Side-chain substitutions in a minibinder against a Ruminococcus DUF6985 domain-containing protein

The target is a DUF6985 domain-containing protein from Ruminococcus.

Target sequence: MENKIFRNGDIVTDSVLGDEIEIYVPHENVSGEYINKCVRHLIDMPEDTLSAICEAAKRYCLFFIELCRDAAGERFDPSDFPPVDKTTPAGEMFRYFNISTVEFEVPKNADIPALNLSGGCEWEPEHGIQICILGDKLVYLGGFEGNSPWDKYDPDDDWNFANV

Starting binder sequence: MEFSLLELFLDFMAKLRREGISPEEVRRAIRDFRGNGVPLPFFIILAVLVEMYEEDPEKFEKAIEDTGSPSLREILEKFKEFLEEKEEEERR

Computed backbone of the complex, before any changes:
């Protein structure tokens, strides 16, 4: 459906990031033309952007596994976490998280597609995973905190696993 | 039991993140508990502190005040704030 206008509540099924990604548009001011541009970008996401997402998801996952291992000591149960370690190829991270929602807000620049993605992951069941993409750039990956692709991100924020 | 502890722990980590405490500061504090002769994992220490907060607030305050490591005390003060916030949420 090349001429379909996506709107709040519609489902995107053609993305590698999730099987059924629900569109959430909290404000009426977001044009259907912009939403369609962003959905196309979600479906046709560049390989370099997908690679950055996988690498960042691996950093997020490894950090939380080790954090929980340190905190639990002898009570740590590895079956509560995905079988991910430093040798795990980043591309395998898609097995352990799933995006279920994409949010669209009024863009600061309608020429740039922006994606505010959120879902679940196997290593942080309380806060899941949020992924913010501005154009082709991964600008945030971490637990859900209500961040926006249009926010200014501190490159020294070590809780933002998009930072290297 | 363990699900409840993991949920508590992850919620506390989210609070520390929002307050700008770096991931490495958090990991260092957790490892410092293990290195200070405390025989119990950090998870269990948090569970003990929750029980103490609920049953004997003066003992809870004393335990935080008596923590000798400044970095550990800072984390425990944040945990006190966390518990106060959760208690407030439950009243609503």
């Amino acid at each position: 459906m090349e001429n379909k206008i996506f709107r709040n509540g519609d489902i995107v099924t053609d993305s590698v990031l999730g099987d059924e990604i629900e569109i959430y548009v909290p404000h009426e001011n977001v044009s259907g033309e912009y939403i369609n541009k962003c959905v196309r970008h979600l479906i046709d996401m560049p390989e370099d952007t997908l690679s950055a997402i996988c690498e960042a998801a691996k950093r997020y996952c490894l950090f939380f596994i080790e954090l929980c291992r340190d905190a639990a000591g002898e009570r740590f149960d590895p079956s509560d976490f995905p079988p991910v370690d430093k040798t795990t190829p980043a591309g395998e991270m898609f097995r352990y998280f799933n995006i279920s929602t994409v949010e669209f807000e009024v863009p600061k620049n309608a020429d740039i597609p922006a994606l505010n993605l959120s879902g679940g992951c196997e290593w942080e069941p309380e806060h899941g995973i949020q992924i913010c993409i501005l154009g082709d750039k991964l600008v945030y990956l971490g637990g859900f905190e209500g961040n926006s692709p249009w926010d200014k991100y501190d490159p020294d924020d070590d809780w933002n696993f998009a930072n290297v | 039991m363990e699900f409840s502890l993991l949920e508590l722990f992850l919620d506390f980590m989210a609070k520390l993140r929002r307050e700008g405490i770096s991931p490495e500061e958090v990991r260092r504090a957790i490892r410092d508990f293990r290195g200070n002769g405390v025989p119990l994992p950090f998870f269990i220490i948090l569970a003990v502190l929750v029980e103490m907060y609920e049953e004997d607030p003066e003992k809870f305050e004393k335990a935080i005040e008596d923590t000798g490591s400044p970095s550990l005390r800072e984390i425990l003060e944040k945990f006190k704030e966390f518990l106060e916030e959760k208690e407030e949420e439950e009243r609503r």

All structures and all effects of sequence changes described here are computed, not measured.

1. The starting binder is the first baseline and receives Ile30→Val/Ile44→Leu. Its Ile30, in helix 2, rests on target Asp70 and Ala71, and its Ile44, in helix 3, on target Arg75. The pair is predicted to be strongly deleterious, so the baseline stays. The variant cannot be placed reliably on the target, leaving its contacts unknown, but even conservative changes in shape may loosen packing.

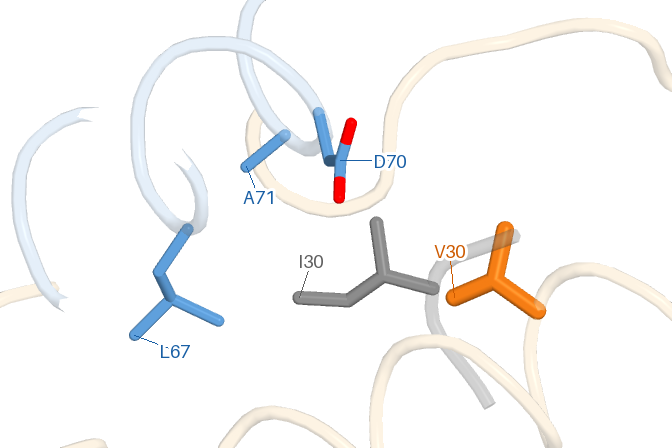
Binder Ile30→Val overlaid on the baseline pose, with the old side chain gray, the new one orange, and target Leu67, Asp70 and Ala71 blue. Only one of the repeated predictions is pictured each time, with dashes for its possible hydrogen bonds; the text follows the consensus of the predictions, so the two can differ.

2. Leu10→Phe/Pro41→Gly alters a helix 1 leucine lying against target Phe64, Glu124, Pro125 and Glu126, and a loop proline touching target Ala72 and Gly73. Predicted affinity decreases sharply, and no dependable complex emerges. The ring may crowd the leucine's site, or glycine may slacken the loop.

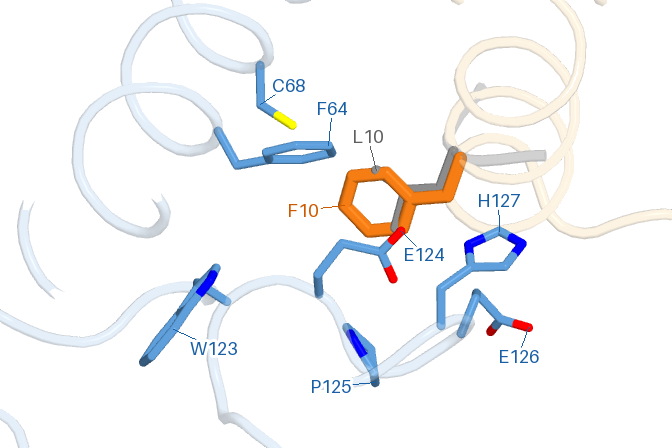
Binder Leu10→Phe among target Phe64, Glu124, Pro125 and Glu126.

3. This round tests Asp11→Glu/Pro23→Arg/Arg27→Tyr. Binder Asp11 hydrogen-bonds to target His127. In helix 2, the proline meets target Phe63, Asp158 and Trp159, while the arginine touches target Phe63 and pairs with target Asp70. The predicted effect is negative. The binding mode is uncertain, although losing a salt bridge and a compact ring could both matter.

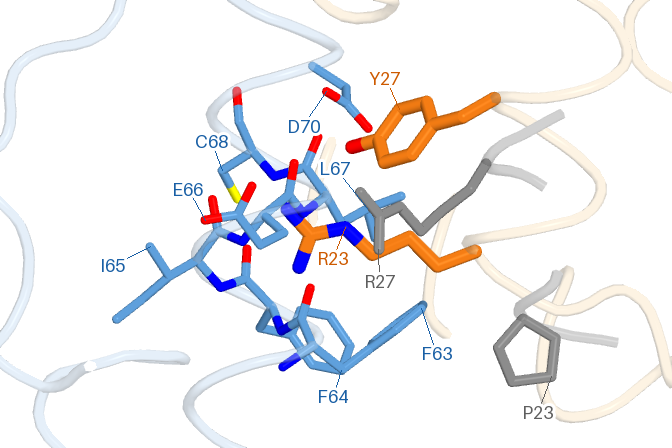
Binder Pro23→Arg/Arg27→Tyr on the baseline pose, near target Phe63 and Asp70.

4. Asp11→Glu/Arg17→Lys preserves both charges in helix 1. The aspartate bonds to target His127, and the arginine lies on target Trp159 and forms a salt bridge with target Glu145. The pair is disfavored by the calculation, with no trustworthy contacts to explain why.

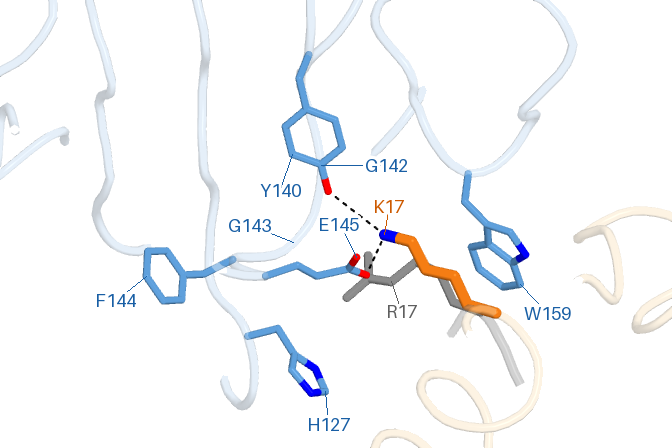
Binder Arg17→Lys near target Tyr140, Glu145 and Trp159.

5. Glu7→Lys/Arg27→Ser/Phe42→Trp spans three helices. The glutamate sits near the like-charged target Glu126, the arginine pairs with target Asp70, and the phenylalanine shares a backbone hydrogen bond with target Ala71. The combination is expected to reduce affinity greatly. Its placement is unresolved, but a lost salt bridge or a bulkier ring might outweigh any relief of repulsion.

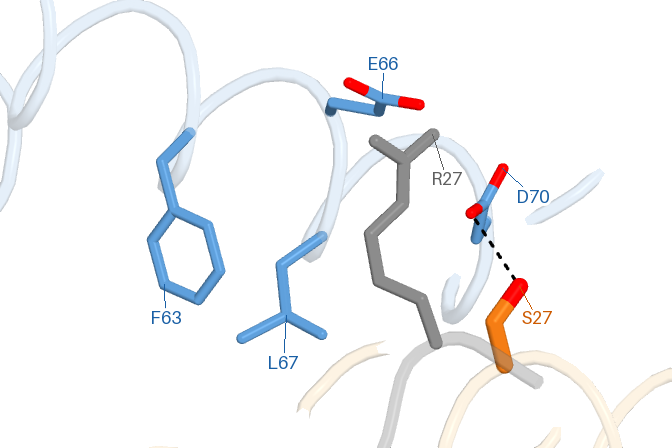
Binder Arg27→Ser near target Phe63, Glu66 and Asp70.

6. Met1→Trp/Ile30→Glu/Phe43→Gly replaces a terminal methionine grazing target Arg75, the isoleucine on target Asp70 and Ala71, and a helix 3 phenylalanine covering target Ala71 and Ala72. The calculation strongly disfavors the variant and leaves its position unsettled. Glutamate may repel target Asp70, while glycine offers no side chain for packing.

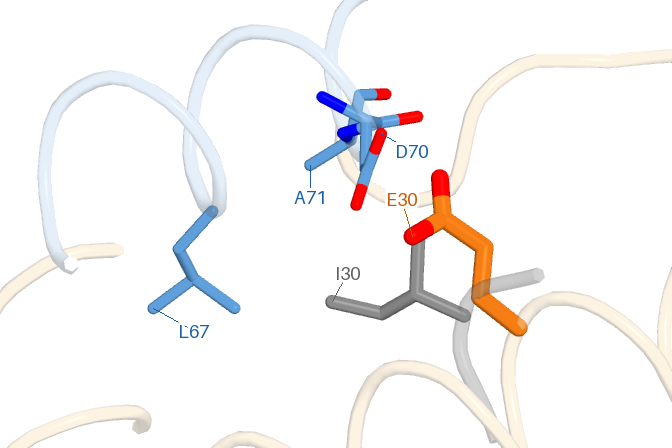
Binder Ile30→Glu on the baseline pose, beside target Leu67, Asp70 and Ala71.

7. Met1→His/Ser22→Asp/Ile30→Met changes the same isoleucine and two loop residues that only brush target Arg75 and Trp159, respectively. The predicted effect is strongly negative, with no clear docking arrangement. Flexible methionine may be a poor replacement for branched isoleucine, though the loop changes could contribute.

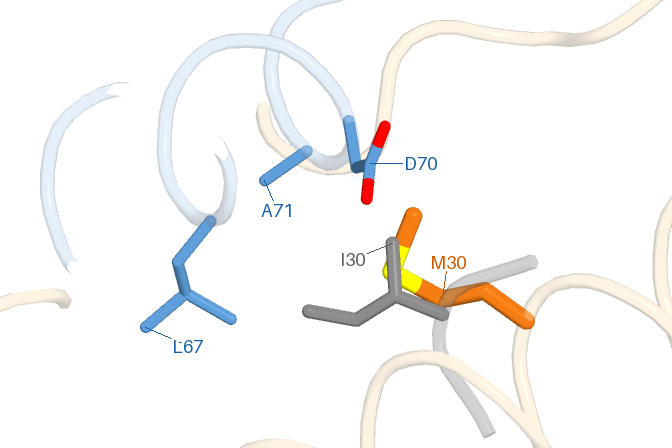
Binder Ile30→Met on the baseline pose, beside target Leu67, Asp70 and Ala71.

8. Arg17→Tyr/Ile21→Val affects the arginine paired with target Glu145 and a loop residue whose backbone hydrogen-bonds to target Trp159. Predicted affinity decreases steeply. The new contacts are unknown, but valine retains the backbone groups, making the lost positive charge the likelier cause.

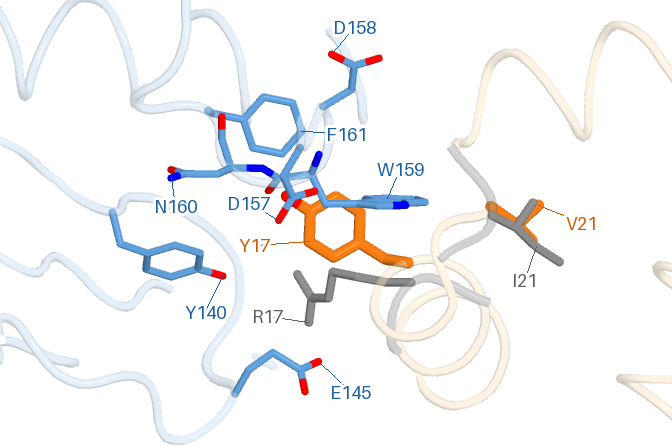
Binder Arg17→Tyr/Ile21→Val on the baseline pose, near target Glu145 and Trp159.

9. Glu7→Tyr/Ile30→Tyr introduces rings where glutamate meets target Glu126 and isoleucine meets target Asp70 and Ala71. This is predicted to be highly deleterious, and no credible complex results. Binder position 30 may lack room for a ring, although neither substitution is tested alone.

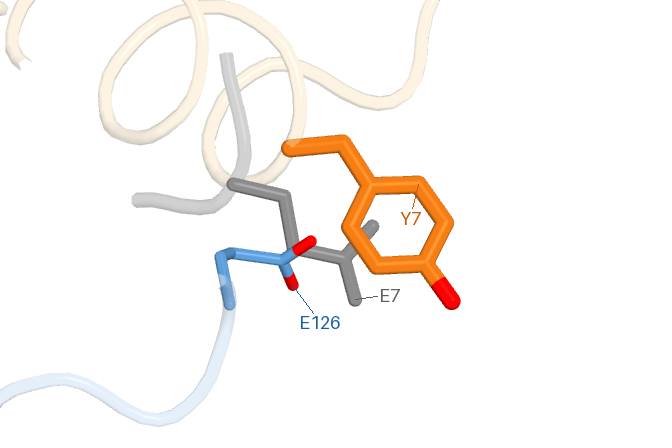
Binder Glu7→Tyr on the baseline pose, beside target Glu126.

10. Ala14→Arg/Ile30→Asp puts charges in place of a helix 1 alanine touching target His127 and the isoleucine beside target Asp70. The pair is heavily disfavored by the calculation. With the geometry undetermined, crowding by arginine and repulsion between the aspartates are both plausible.

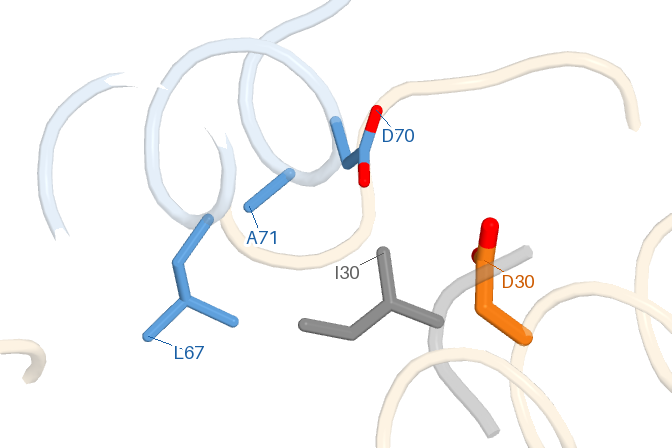
Binder Ile30→Asp on the baseline pose, beside target Leu67, Asp70 and Ala71.

11. Next comes Leu5→Phe/Ile21→Lys/Arg34→Gln. The helix 1 leucine has no consistent target contact, the isoleucine's backbone bonds to target Trp159, and the helix 2 arginine bonds to the backbone of target Asp70. The set is expected to reduce affinity substantially. No reliable structure shows why, though glutamine may be too short to keep the arginine's bond.

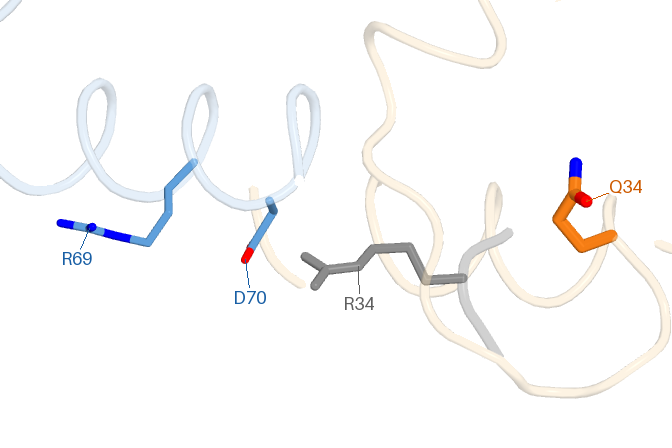
Binder Arg34→Gln on the baseline pose, near target Arg69 and Asp70.

12. Phe9→Arg/Arg34→Phe removes a helix 1 ring lying across target Leu67, Cys68 and Ala71, along with the arginine bonded to target Asp70. The predicted effect is large and negative, and the binder's orientation is uncertain. A charge probably suits that nonpolar patch poorly, and a phenyl ring cannot replace the hydrogen bond.

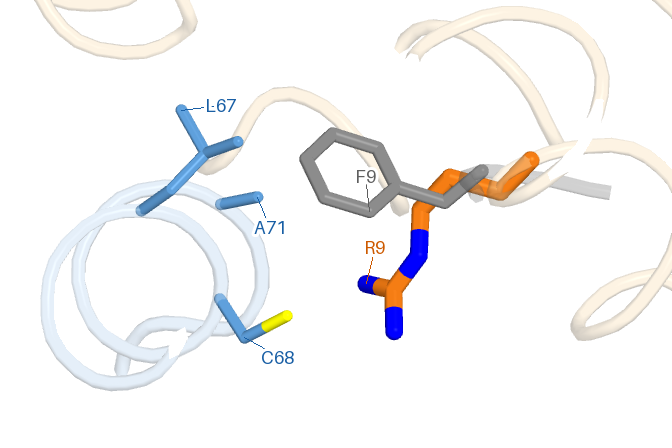
Binder Phe9→Arg on the baseline pose, facing target Leu67, Cys68 and Ala71.

13. Glu7→Phe/Ala14→Asn/Ser22→Met changes residues that touch target Glu126, His127 and, faintly, Trp159, respectively. Predicted affinity decreases markedly. No firm contacts are available, but one possibility is that binder position 14 accommodates only a small side chain.

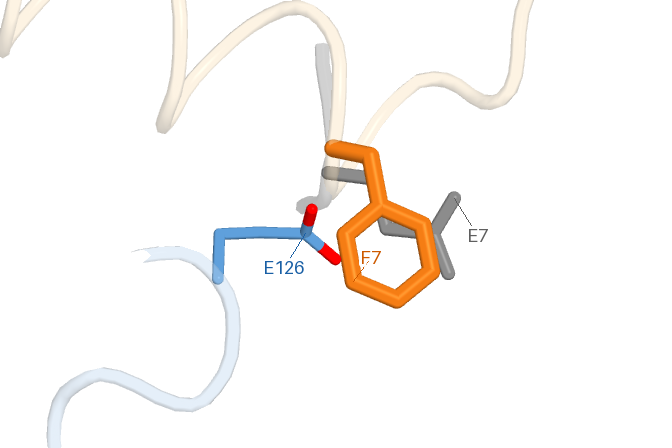
Binder Glu7→Phe on the baseline pose, beside target Glu126.

14. Phe9→Tyr/Arg31→Met adds a hydroxyl to the ring on target Leu67, Cys68 and Ala71, and replaces a helix 2 arginine paired with target Asp70. The variant is predicted to be severely deleterious and cannot be positioned with confidence. Burying the hydroxyl or giving up the salt bridge could be responsible.

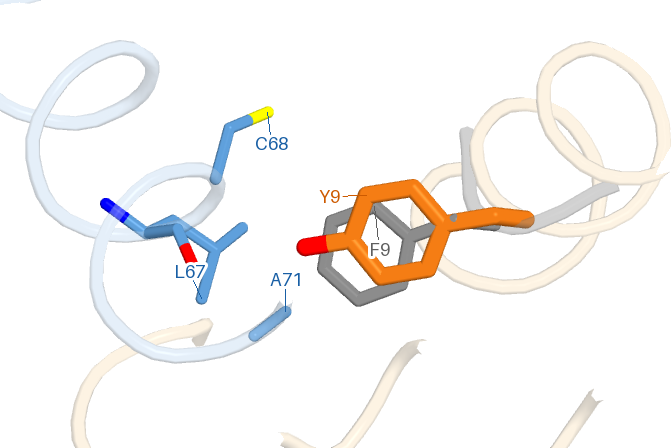
Binder Phe9→Tyr on the baseline pose, facing target Leu67, Cys68 and Ala71.

15. Glu7→Leu/Met13→Arg alters helix 1 where glutamate adjoins target Glu126 and methionine rests on target Leu67. The calculation strongly disfavors it and yields no convincing complex. Arginine is probably too long or too polar for the methionine's hydrophobic surroundings.

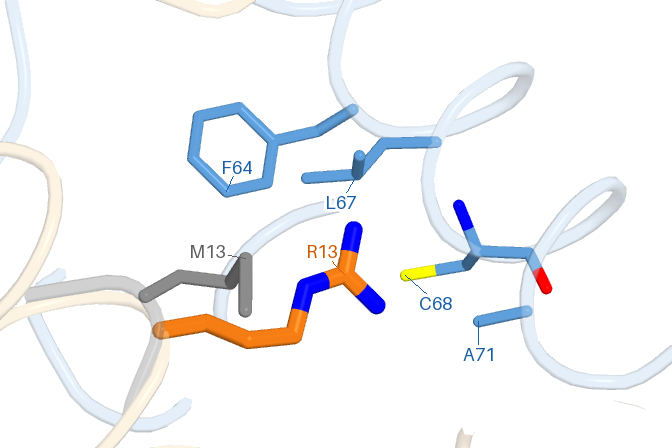
Binder Met13→Arg on the baseline pose, near target Phe64 and Leu67.

16. The baseline, still the starting sequence, receives Arg17→Lys/Phe43→Met. The arginine contacts target Glu145 and Trp159, and the phenylalanine target Ala71 and Ala72. The pair is predicted to be beneficial and enters the baseline. Binder Lys17 keeps the packing and salt bridge and adds a hydrogen bond to target Tyr140. Binder Met43 retains its predecessor's contacts, including a backbone bond to target Ala71, and also reaches target Cys68. Binder Arg34 loses its bond to target Asp70. Because the same lysine appears in round 4, the difference may lie in methionine's adaptable packing here or a penalty from Asp11→Glu there.

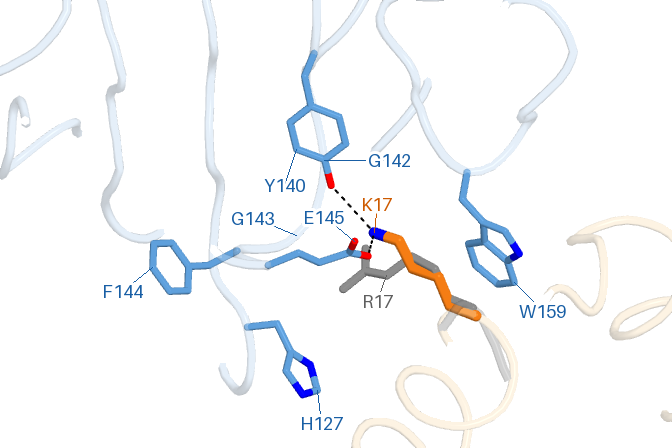
Binder Arg17→Lys near target Tyr140, Glu145 and Trp159.

17. Glu7→Tyr/Met13→Val/Arg34→Trp replaces the acid beside target Glu126, the methionine on target Leu67, and an arginine now without a stable partner. Predicted affinity increases, and all three are carried forward. Binder Tyr7 lies against target Pro125 and Glu126, and binder Val13 fits among target Phe64, Leu67 and Trp159. Binder Trp34 restores the bond to the backbone of target Asp70 and covers target Gly73. Elsewhere, binder Asp11, Val26 and Arg27 gain packing against target Glu126, Leu67 and Glu66, respectively, while binder Ile44 leaves target Arg75. Less repulsion and closer packing probably help, but no single substitution can be credited. Tyrosine's acceptance here suggests that Ile30→Tyr is the liability in round 9.

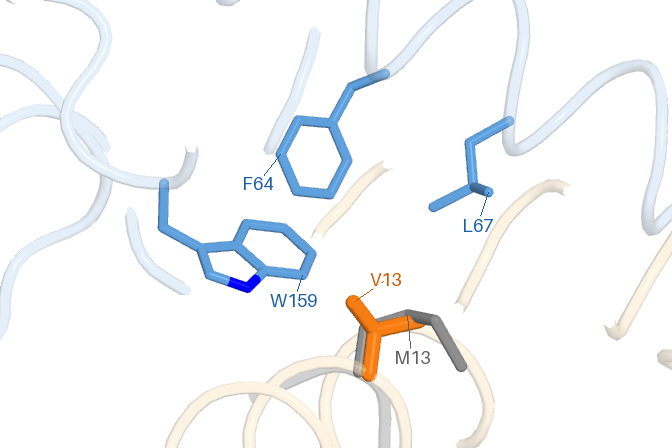
Binder Met13→Val among target Phe64, Leu67 and Trp159.

18. In Leu6→Tyr/Phe9→Leu/Arg31→Lys, the original helix 1 leucine skims target Cys68 and Pro125, the phenylalanine spans target Leu67, Cys68 and Ala71, and the arginine pairs with target Glu66 and Asp70. The predicted effect is negative, so the baseline stands. Binder Tyr6 meets target Cys68 and Phe81, and binder Ile44 regains target Arg75. However, binder Leu9 and Val26 lose target Leu67, binder Met43 loses target Cys68, and binder Lys31 touches target Asp70 without either salt bridge. These losses seem to outweigh the gains.

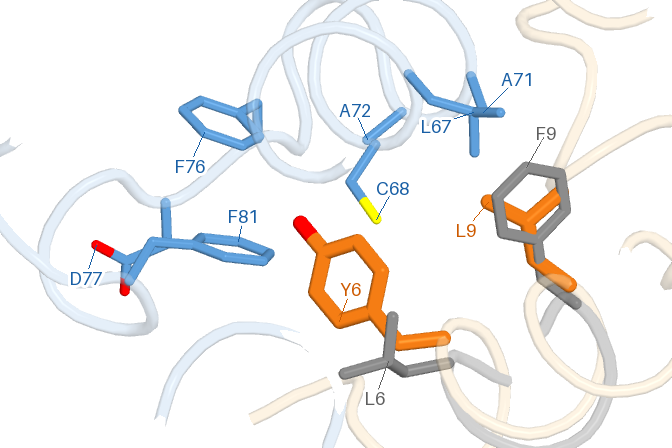
Binder Leu6→Tyr/Phe9→Leu near target Leu67, Cys68, Ala71 and Phe81.

The best design comes from round 17 and carries Glu7→Tyr/Met13→Val/Arg17→Lys/Arg34→Trp/Phe43→Met. The calculation favors it greatly over the start and models its interface with confidence.

Final binder sequence: MEFSLLYLFLDFVAKLKREGISPEEVRRAIRDFWGNGVPLPFMIILAVLVEMYEEDPEKFEKAIEDTGSPSLREILEKFKEFLEEKEEEERR

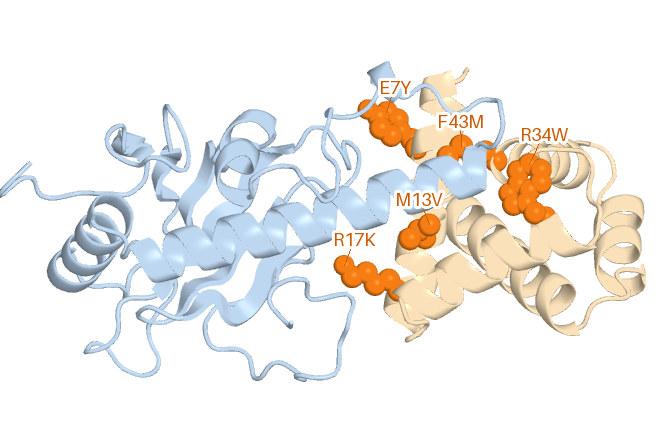
The final complex, with the target pale blue, the binder pale orange, and side chains that differ from the start as orange spheres.

For this target, the predictions favor nonpolar coverage of the helix bearing its Phe64, Leu67, Cys68 and Ala71, supplied by binder Phe9, Leu10, Val13, Val26, Ile30 and Met43. The backbones of binder residues 42 and 43 bond to target Ala71, while binder Pro23 and the backbone of binder Ile21 engage target Trp159. Around this core, the favored design presents positive side chains to acids: binder Lys17 to target Glu145, binder Arg27 to target Glu66, and binder Arg31 to target Glu66 and Asp70. It also has a neutral aromatic at position 7, a small residue at 14 and an aromatic hydrogen-bond donor at 34.

Since substitutions always come in groups, what to avoid at any one position remains an inference. The predictions disfavor variants that put charge at binder positions 9, 13 or 30, enlarge 10 or 14, or remove the positive charge at 17, 27 or 31. They also disfavor every tested variant that replaces binder Phe9 or Ile30, however conservative the replacement.